# Minibinder variants against the FAS1 domain of mouse Stabilin-1

Target: GPGLLQQLDSVPAFRLFGEQLKHHKLVAQIEAAKAYTIFVPTNHSLETQGNNSVLGIDTVRHHVILGEALSVEVLRKGGHRNSLLGPAHWLVFYNHSGQPEVNHMPLEGPLLEAPGSSLFGLSGIL

Starting binder: NRELLKYVKKKLKKIRKEPGGLDEEDAKELLELAKKPKDEEDFYKLFQKLHKIYDKVEDKLEKEEKEEDAKKVMKMAQFIHKELQKALVKNLR

A model of the two together, with the target as the first chain:
């Protein structure tokens, strides 16, 4: 699928989290997967919560699913997935009156679905 | 698991006193689910019930134009989710 850095760089709202992925050297690992989904805290959400511009690597990994490019429709059906952080480090999907949420956190901003890659803006840090 | 249940009970008591309140039946169901989460299905049901309860409270507050209170409840729900997530990891992997 399309390069992760190229996709992140093309979406201004994802810049700060993109920098975290680069800082922790996770881009190559994610691009090597056949498919992936990333819940991307928007710049706005990071600035609103932001008392720390650098996130821990485990926090960043919690935002990533390897192996699937999920659609918004799948998220609205509910369920859960293991994150890149590991087994039992879940991302739980919920539909709040049409508004998809992950771990009770609404999706926000760009929702990008491409073959092999899904990038969904998120209203906060997981 | 006893610390998780005690924590959830404490938070539910605080939520019942906050604007928007918590339906007594919803509180009882959440507490029942929290007593003995032993496998993934139990934890998933707990997460589902938590989300439904807080969504209901948030919706009521938003309809009453109490947006700041609704955001406070949303943040509380996210925090409780994180705590339950820690319990899930400890009990399942």
């Amino acid at each position: 699928g399309p390069g992760l850095l190229q996709q992140l760089d093309s979406v201004p709202a994802f810049r700060l989290f993109g920098e975290q992925l680069k800082h922790h050297k996770l881009v190559a690992q994610i691009e090597a997967a056949k498919a992936y989904t990333i819940f991307v805290p928007t710049n706005h959400s990071l600035e609103t919560q932001g008392n720390n511009s650098v996130l821990g690597i485990d926090t960043v990994r919690h935002h990533v699913i390897l192996g699937e490019a999920l659609s918004v429709e799948v998220l609205r059906k509910g369920g859960h997935r293991n994150s890149l952080l590991g087994p039992a480090h879940w991302l739980v999907f919920y539909n709040h009156s049409g508004q998809p949420e992950v771990n009770h956190m609404p999706l926000e901003g760009p929702l990008l679905e491409a073959p092999g890659s899904s990038l969904f803006g998120l209203s906060g840090i997981l | 698991n006893r610390e998780l249940l005690k924590y959830v009970k404490k938070k539910l008591k605080k939520i019942r006193k906050e604007p928007g309140g918590l339906d007594e039946e919803d509180a009882k169901e959440l507490l029942e689910l929290a007593k003995k989460p032993k496998d993934e299905e139990d934890f998933y049901k707990l997460f589902q019930k938590l989300h439904k309860i807080y969504d209901k409270v948030e919706d009521k507050l938003e309809k009453e134009e109490k947006e700041e209170d609704a955001k406070k409840v949303m943040k509380m729900a996210q925090f409780i989710h994180k705590e339950l997530q820690k319990a899930l990891v400890k009990n399942l992997r």

All structures and binding effects described here were predicted by computation, and none was measured.

## Trial 1: lysine 75 to leucine

Binder Lys75, in helix 4, only grazed target Gln49. With leucine, predicted affinity rose above that of the starting design. Leu75 made no lasting target contact, but binder Lys82 gained a hydrogen bond to the target's Ile125 backbone and packed against Leu126, so the benefit may have been indirect. This variant became the parent, the best design so far and the base for further mutations.

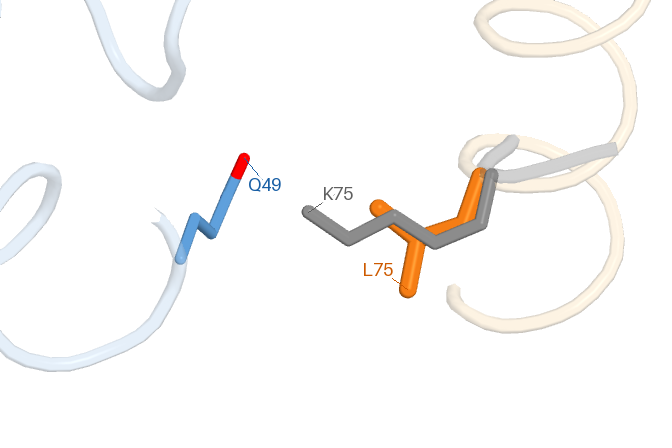
Lysine 75 (gray) to leucine (orange), with target Gln49 in blue. Each close-up shows one of several predicted models, with close polar atoms joined by dashes; some don't hold up in repeat predictions, and the text doesn't count them.

## Trial 2: aspartate 59 to serine

Binder Asp59, in helix 3, lay against target His96 and hydrogen-bonded to it. The modeled complex suggested that serine left binding about the same, and the parent was kept. Ser59 scarcely reached His96, so that hydrogen bond appeared dispensable.

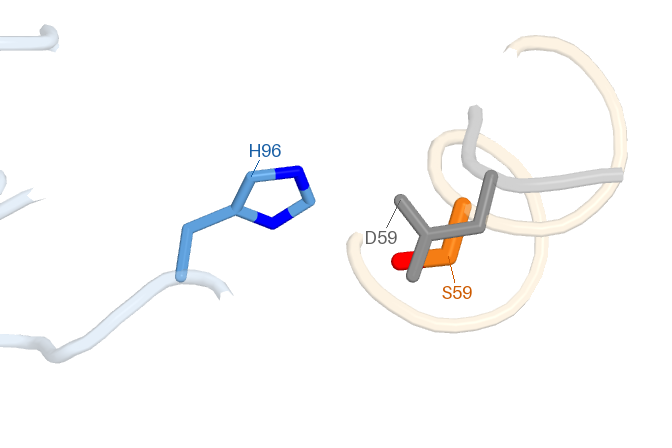
Aspartate 59 to serine, with target His96.

## Trial 3: valine 89 to glutamine

Binder Val89, in helix 4, rested on target loop residues Ala88 and His89. Glutamine left predicted affinity lower than before and was dropped. It kept both contacts and added hydrogen bonds to target His89 and the Pro87 and Ala88 backbone. These may not have repaid the cost of stripping water from a flexible, polar side chain.

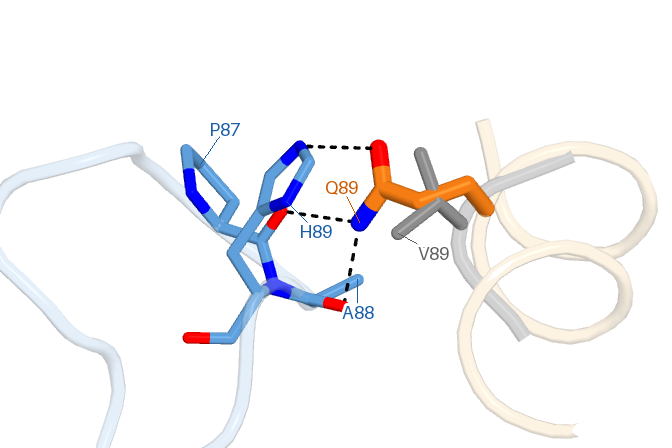
Valine 89 to glutamine, with target Pro87, Ala88 and His89.

## Trial 4: lysine 36 to asparagine, leucine 84 to isoleucine, arginine 93 to alanine

Binder Lys36 (loop) and Leu84 (helix 4) had no stable target contact, while the terminal Arg93 brushed target His89. Predicted affinity increased, and this variant became the parent. None of the new residues engaged the target, although binder His51 regained a hydrogen bond to target His104. The contacts did not reveal which mutation helped.

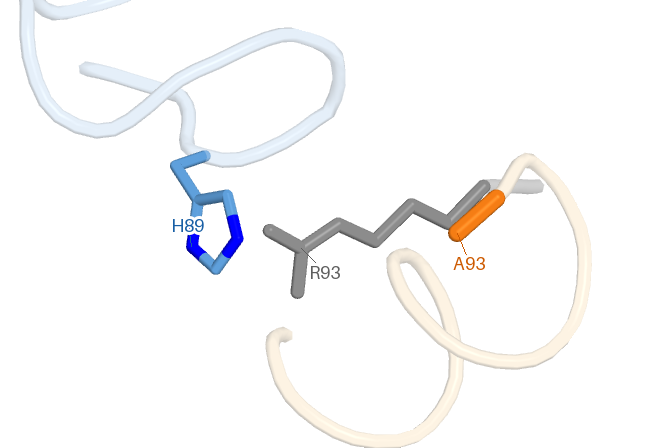
Arginine 93 to alanine, with target His89.

## Trial 5: methionine 76 to phenylalanine

Binder Met76, in helix 4, made no persistent target contact. Modeled binding was essentially unchanged, so the parent stayed. Phe76 also found no partner on the target, which probably explained why the ring added nothing.

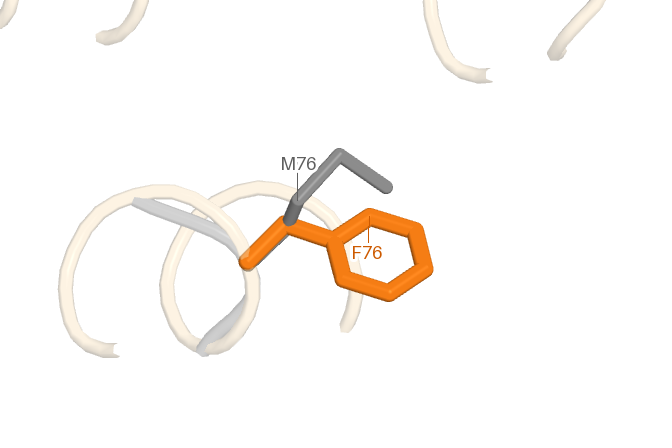
Methionine 76 to phenylalanine, with no target residue near enough to draw.

## Trial 6: tyrosine 44 to histidine, lysine 52 to isoleucine, histidine 81 to leucine

Binder Tyr44, in helix 3, nestled among target Gly79, His80, Trp90 and Val92 and hydrogen-bonded to the Gly79 backbone. Lys52, in the same helix, grazed target Tyr94. Binder His81, in helix 4, touched target Val92 and Asn103, hydrogen-bonding to the latter.

The model put affinity below the parent's, and the set was discarded. His44 touched Gly79 and hydrogen-bonded to His80, but lost Trp90, Val92 and the backbone bond. Ile52 packed against Tyr94, and Leu81 kept only packing with Asn103. Losing the tyrosine's hydrophobic contacts was a plausible cause, though it was not isolated.

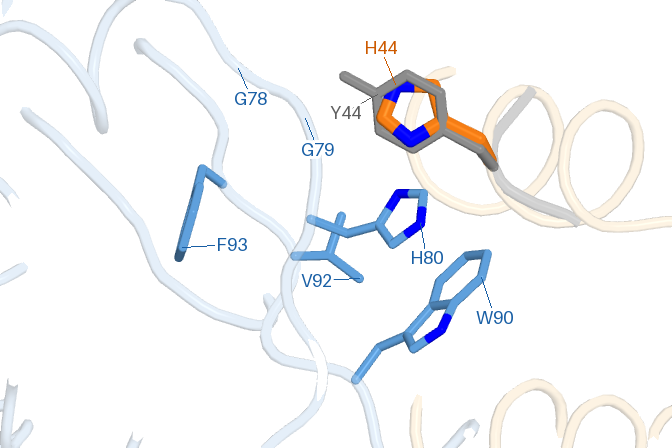
Tyrosine 44 to histidine, with target Gly78, Gly79, His80, Trp90, Val92 and Phe93.

## Trial 7: tyrosine 7 to phenylalanine, aspartate 42 to glutamate, histidine 81 to asparagine

Binder Tyr7 (helix 1) and Asp42 (helix 3) had no regular target partners, whereas His81 met target Val92 and Asn103. Predicted affinity roughly matched that of the parent, which was retained. Phe7 and Glu42 remained uninvolved, and Asn81 simply packed against Asn103, suggesting that the histidine's hydrogen bond was not essential.

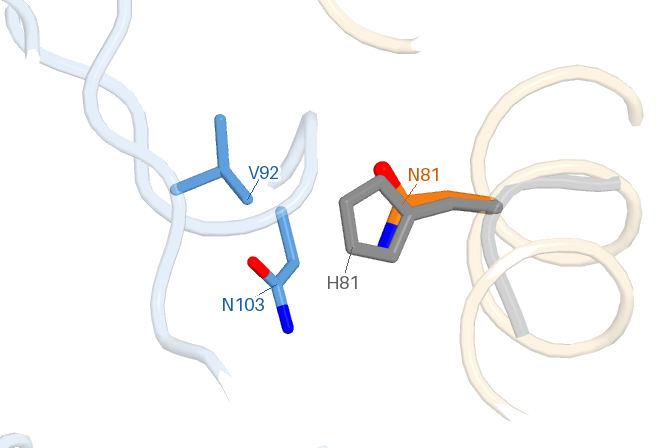
Histidine 81 to asparagine, with target Val92 and Asn103.

## Trial 8: arginine 2 to lysine, proline 19 to phenylalanine, tyrosine 54 to phenylalanine

Binder Arg2 and Pro19, in helix 1, lacked lasting target contacts, and Tyr54, in helix 3, skimmed target His104. The modeled complex suggested tighter binding, and all three mutations entered the parent. Phe54 still only skimmed His104, and neither Lys2 nor Phe19 engaged the target. Binder Glu58 no longer sat near target Glu101, perhaps easing repulsion, but the contacts offered no firm explanation.

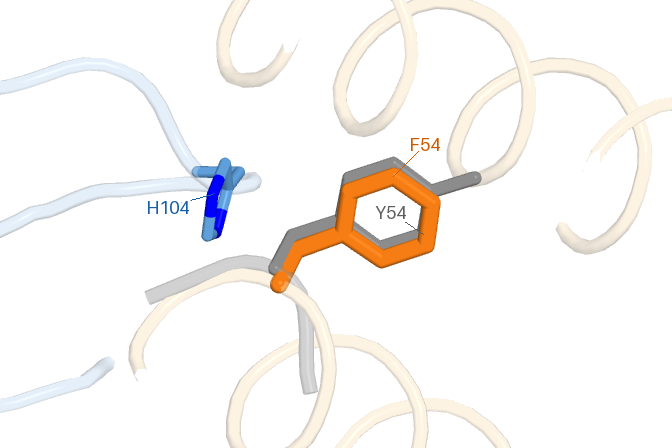
Tyrosine 54 to phenylalanine, with target His104.

## Trial 9: glutamate 58 to tyrosine

Binder Glu58, in helix 3, hydrogen-bonded to target His104. Tyrosine left computed affinity lower than before and was not kept. The ring settled against target His96 instead, and binder Asp55 lost its hydrogen bond there. The new packing apparently did not compensate for the disrupted polar contacts.

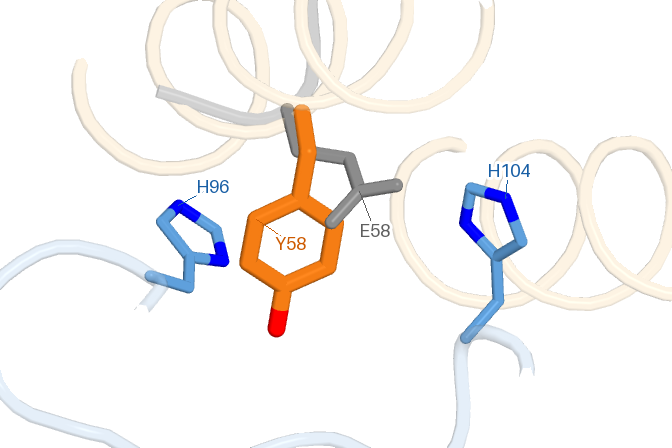
Glutamate 58 to tyrosine, with target His96 and His104.

## Trial 10: tyrosine 44 to alanine, glutamate 58 to methionine, histidine 81 to glutamine

In the parent, Tyr44 covered the target patch around Gly79 and Trp90, while Glu58 and His81 hydrogen-bonded to target His104 and Asn103, respectively. Predicted affinity fell far below the parent's, and the variant was set aside. The binder could not be placed reliably, leaving its contacts unknown. Disturbing several attachment points together may have been too costly.

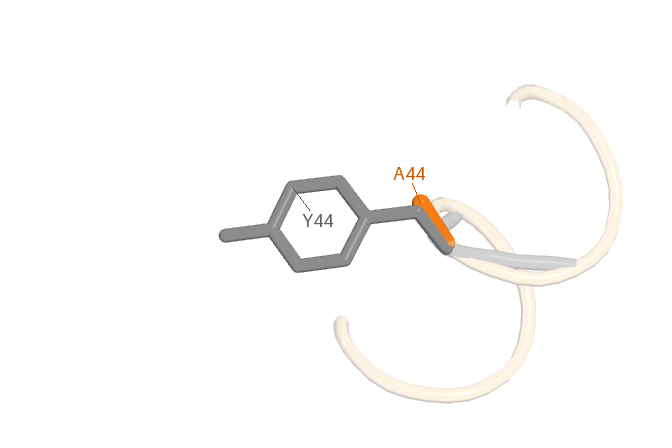
Tyrosine 44 to alanine, with the old binder overlaid on the new pose and no target residue near enough to draw.

## Trial 11: tyrosine 44 to alanine, aspartate 59 to lysine, alanine 87 to valine

Binder Tyr44 contacted target Gly79, His80, Trp90 and Val92. Binder Asp59 hydrogen-bonded to target His96, and Ala87, in helix 4, had no stable target partner. Modeling suggested looser binding, so the parent stood. Ala44 hardly reached His80 and Trp90, Lys59 touched His96 without a hydrogen bond, and Val87 remained uninvolved. Since position 59 had tolerated serine, the missing tyrosine ring seemed the likeliest cause.

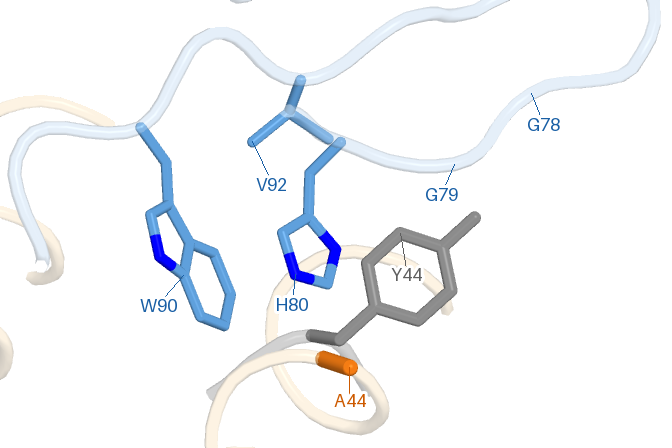
Tyrosine 44 to alanine, with target Gly78, Gly79, His80, Trp90 and Val92.

## Trial 12: glutamate 40 to leucine, phenylalanine 54 to tyrosine, histidine 81 to methionine

In binder helix 3, Glu40 leaned on target Trp90 and Phe54 brushed target His104. Binder His81 met target Val92 and Asn103. The model left affinity slightly lower than before, and the mutations were dropped. Leu40 and Tyr54 kept their predecessors' contacts, while Met81 lay against target Tyr94, Asn103 and His104 without hydrogen bonding. These shifts did not clearly explain the small decline.

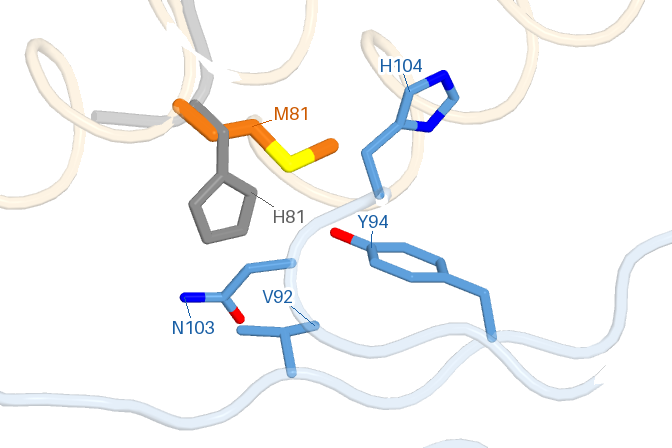
Histidine 81 to methionine, with target Val92, Tyr94, Asn103 and His104.

## Trial 13: aspartate 55 to glutamate

Binder Asp55, in helix 3, packed and hydrogen-bonded with target Tyr94 and His96, close to the like-charged target Glu101. Predicted affinity was about level with the parent's, and aspartate stayed. Glu55 kept only the His96 packing, so reduced repulsion at this position may have offset the lost hydrogen bonds.

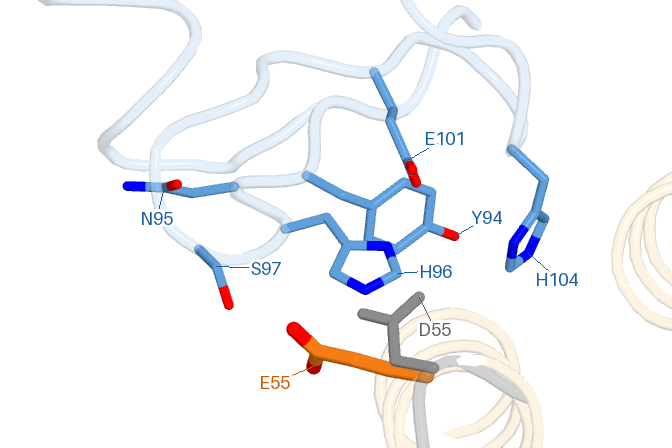
Aspartate 55 to glutamate, with target Tyr94, Asn95, His96, Ser97, Glu101 and His104.

## Trial 14: phenylalanine 54 to histidine, aspartate 55 to histidine, aspartate 59 to threonine

Binder Phe54 grazed target His104. Both binder aspartates hydrogen-bonded to target His96, and Asp55 also to target Tyr94. The modeled complex indicated weaker binding, and the parent was kept. His54 hydrogen-bonded to His104, His55 touched His96 and hydrogen-bonded to target Ser97, and Thr59 lost contact. Removing both carboxylates beside His96 may have outweighed the new bonds.

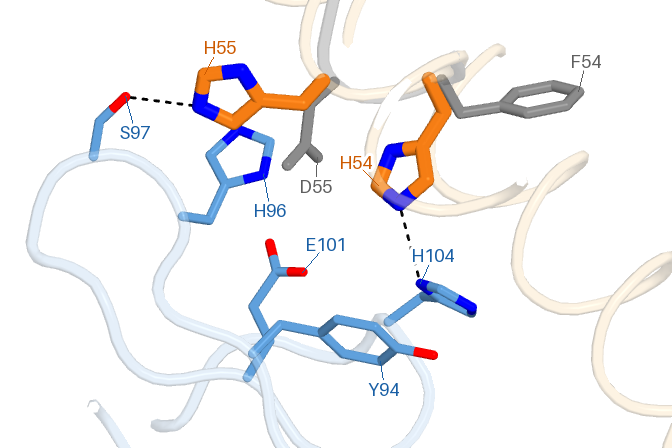
Aspartate 55 to histidine and phenylalanine 54 to histidine, with target Tyr94, His96, Ser97, Glu101 and His104.

## Trial 15: histidine 51 to threonine, glutamine 78 to tyrosine, leucine 88 to methionine

Binder His51, in helix 3, lay against target Tyr94 and His104. In helix 4, Gln78 touched target His104 and Met105 and hydrogen-bonded to the His104 backbone, while Leu88 covered target Ala88 and Trp90.

Computed affinity ended far lower than before, and the set was discarded. Thr51 and Met88 kept the old partners, with Thr51 adding a hydrogen bond to His104. Tyr78 lost the backbone bond and lay against target Met105 and Leu126. That loss was a plausible contributor, but none of these mutations was tested alone.

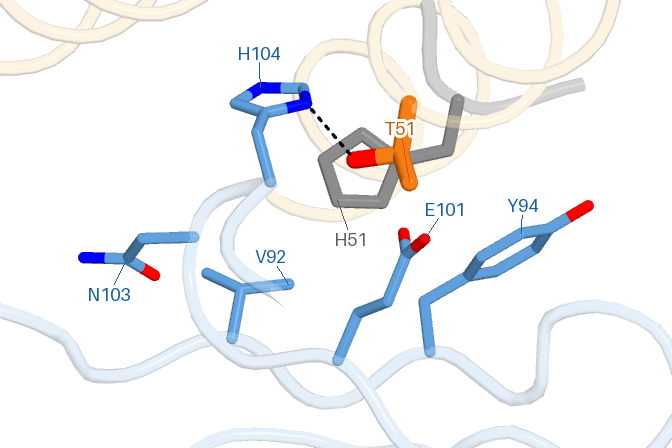
Histidine 51 to threonine, with target Val92, Tyr94, Glu101, Asn103 and His104.

## The resulting design

The best design came from trial 8 and also carried the mutations of trials 1 and 4. Its predicted binding was far better than the starting binder's.

Final binder: NKELLKYVKKKLKKIRKEFGGLDEEDAKELLELAKNPKDEEDFYKLFQKLHKIFDKVEDKLEKEEKEEDAKKVMLMAQFIHKEIQKALVKNLA

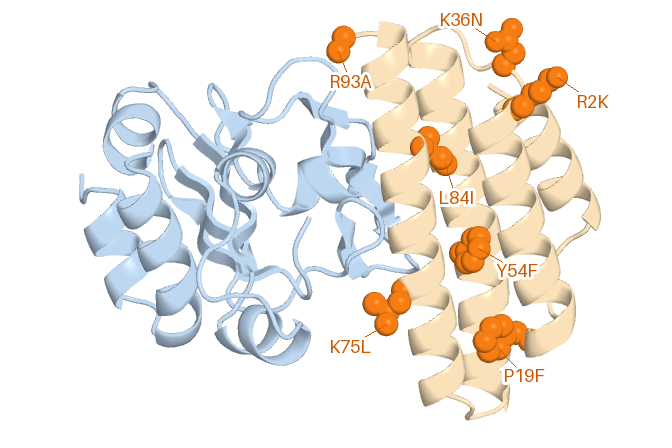
The final complex, with the target pale blue, the binder pale orange and side chains that differ from the start as orange spheres.

## What the predictions favored

The predictions favored aromatic and hydrophobic side chains over the target's Trp90 and Val92 patch, supplied by binder Phe43, Tyr44, Phe47 and Leu88. Every variant lacking Tyr44 fared worse, though each carried other mutations. Beside target Ala88 and His89, compact valine was preferred to glutamine at binder position 89.

Around target Tyr94, His96 and His104, the favored binder residues were polar: His51, an acid at 55, Glu58 and the backbone-bonding Gln78. Binder positions 59 and 81 tolerated serine and asparagine, respectively.

The predicted gains all came from positions with little or no direct target contact. The results argued against shrinking Tyr44, placing tyrosine at 58 or possibly 78, removing both aspartates near target His96, and assuming that extra hydrogen bonds would help.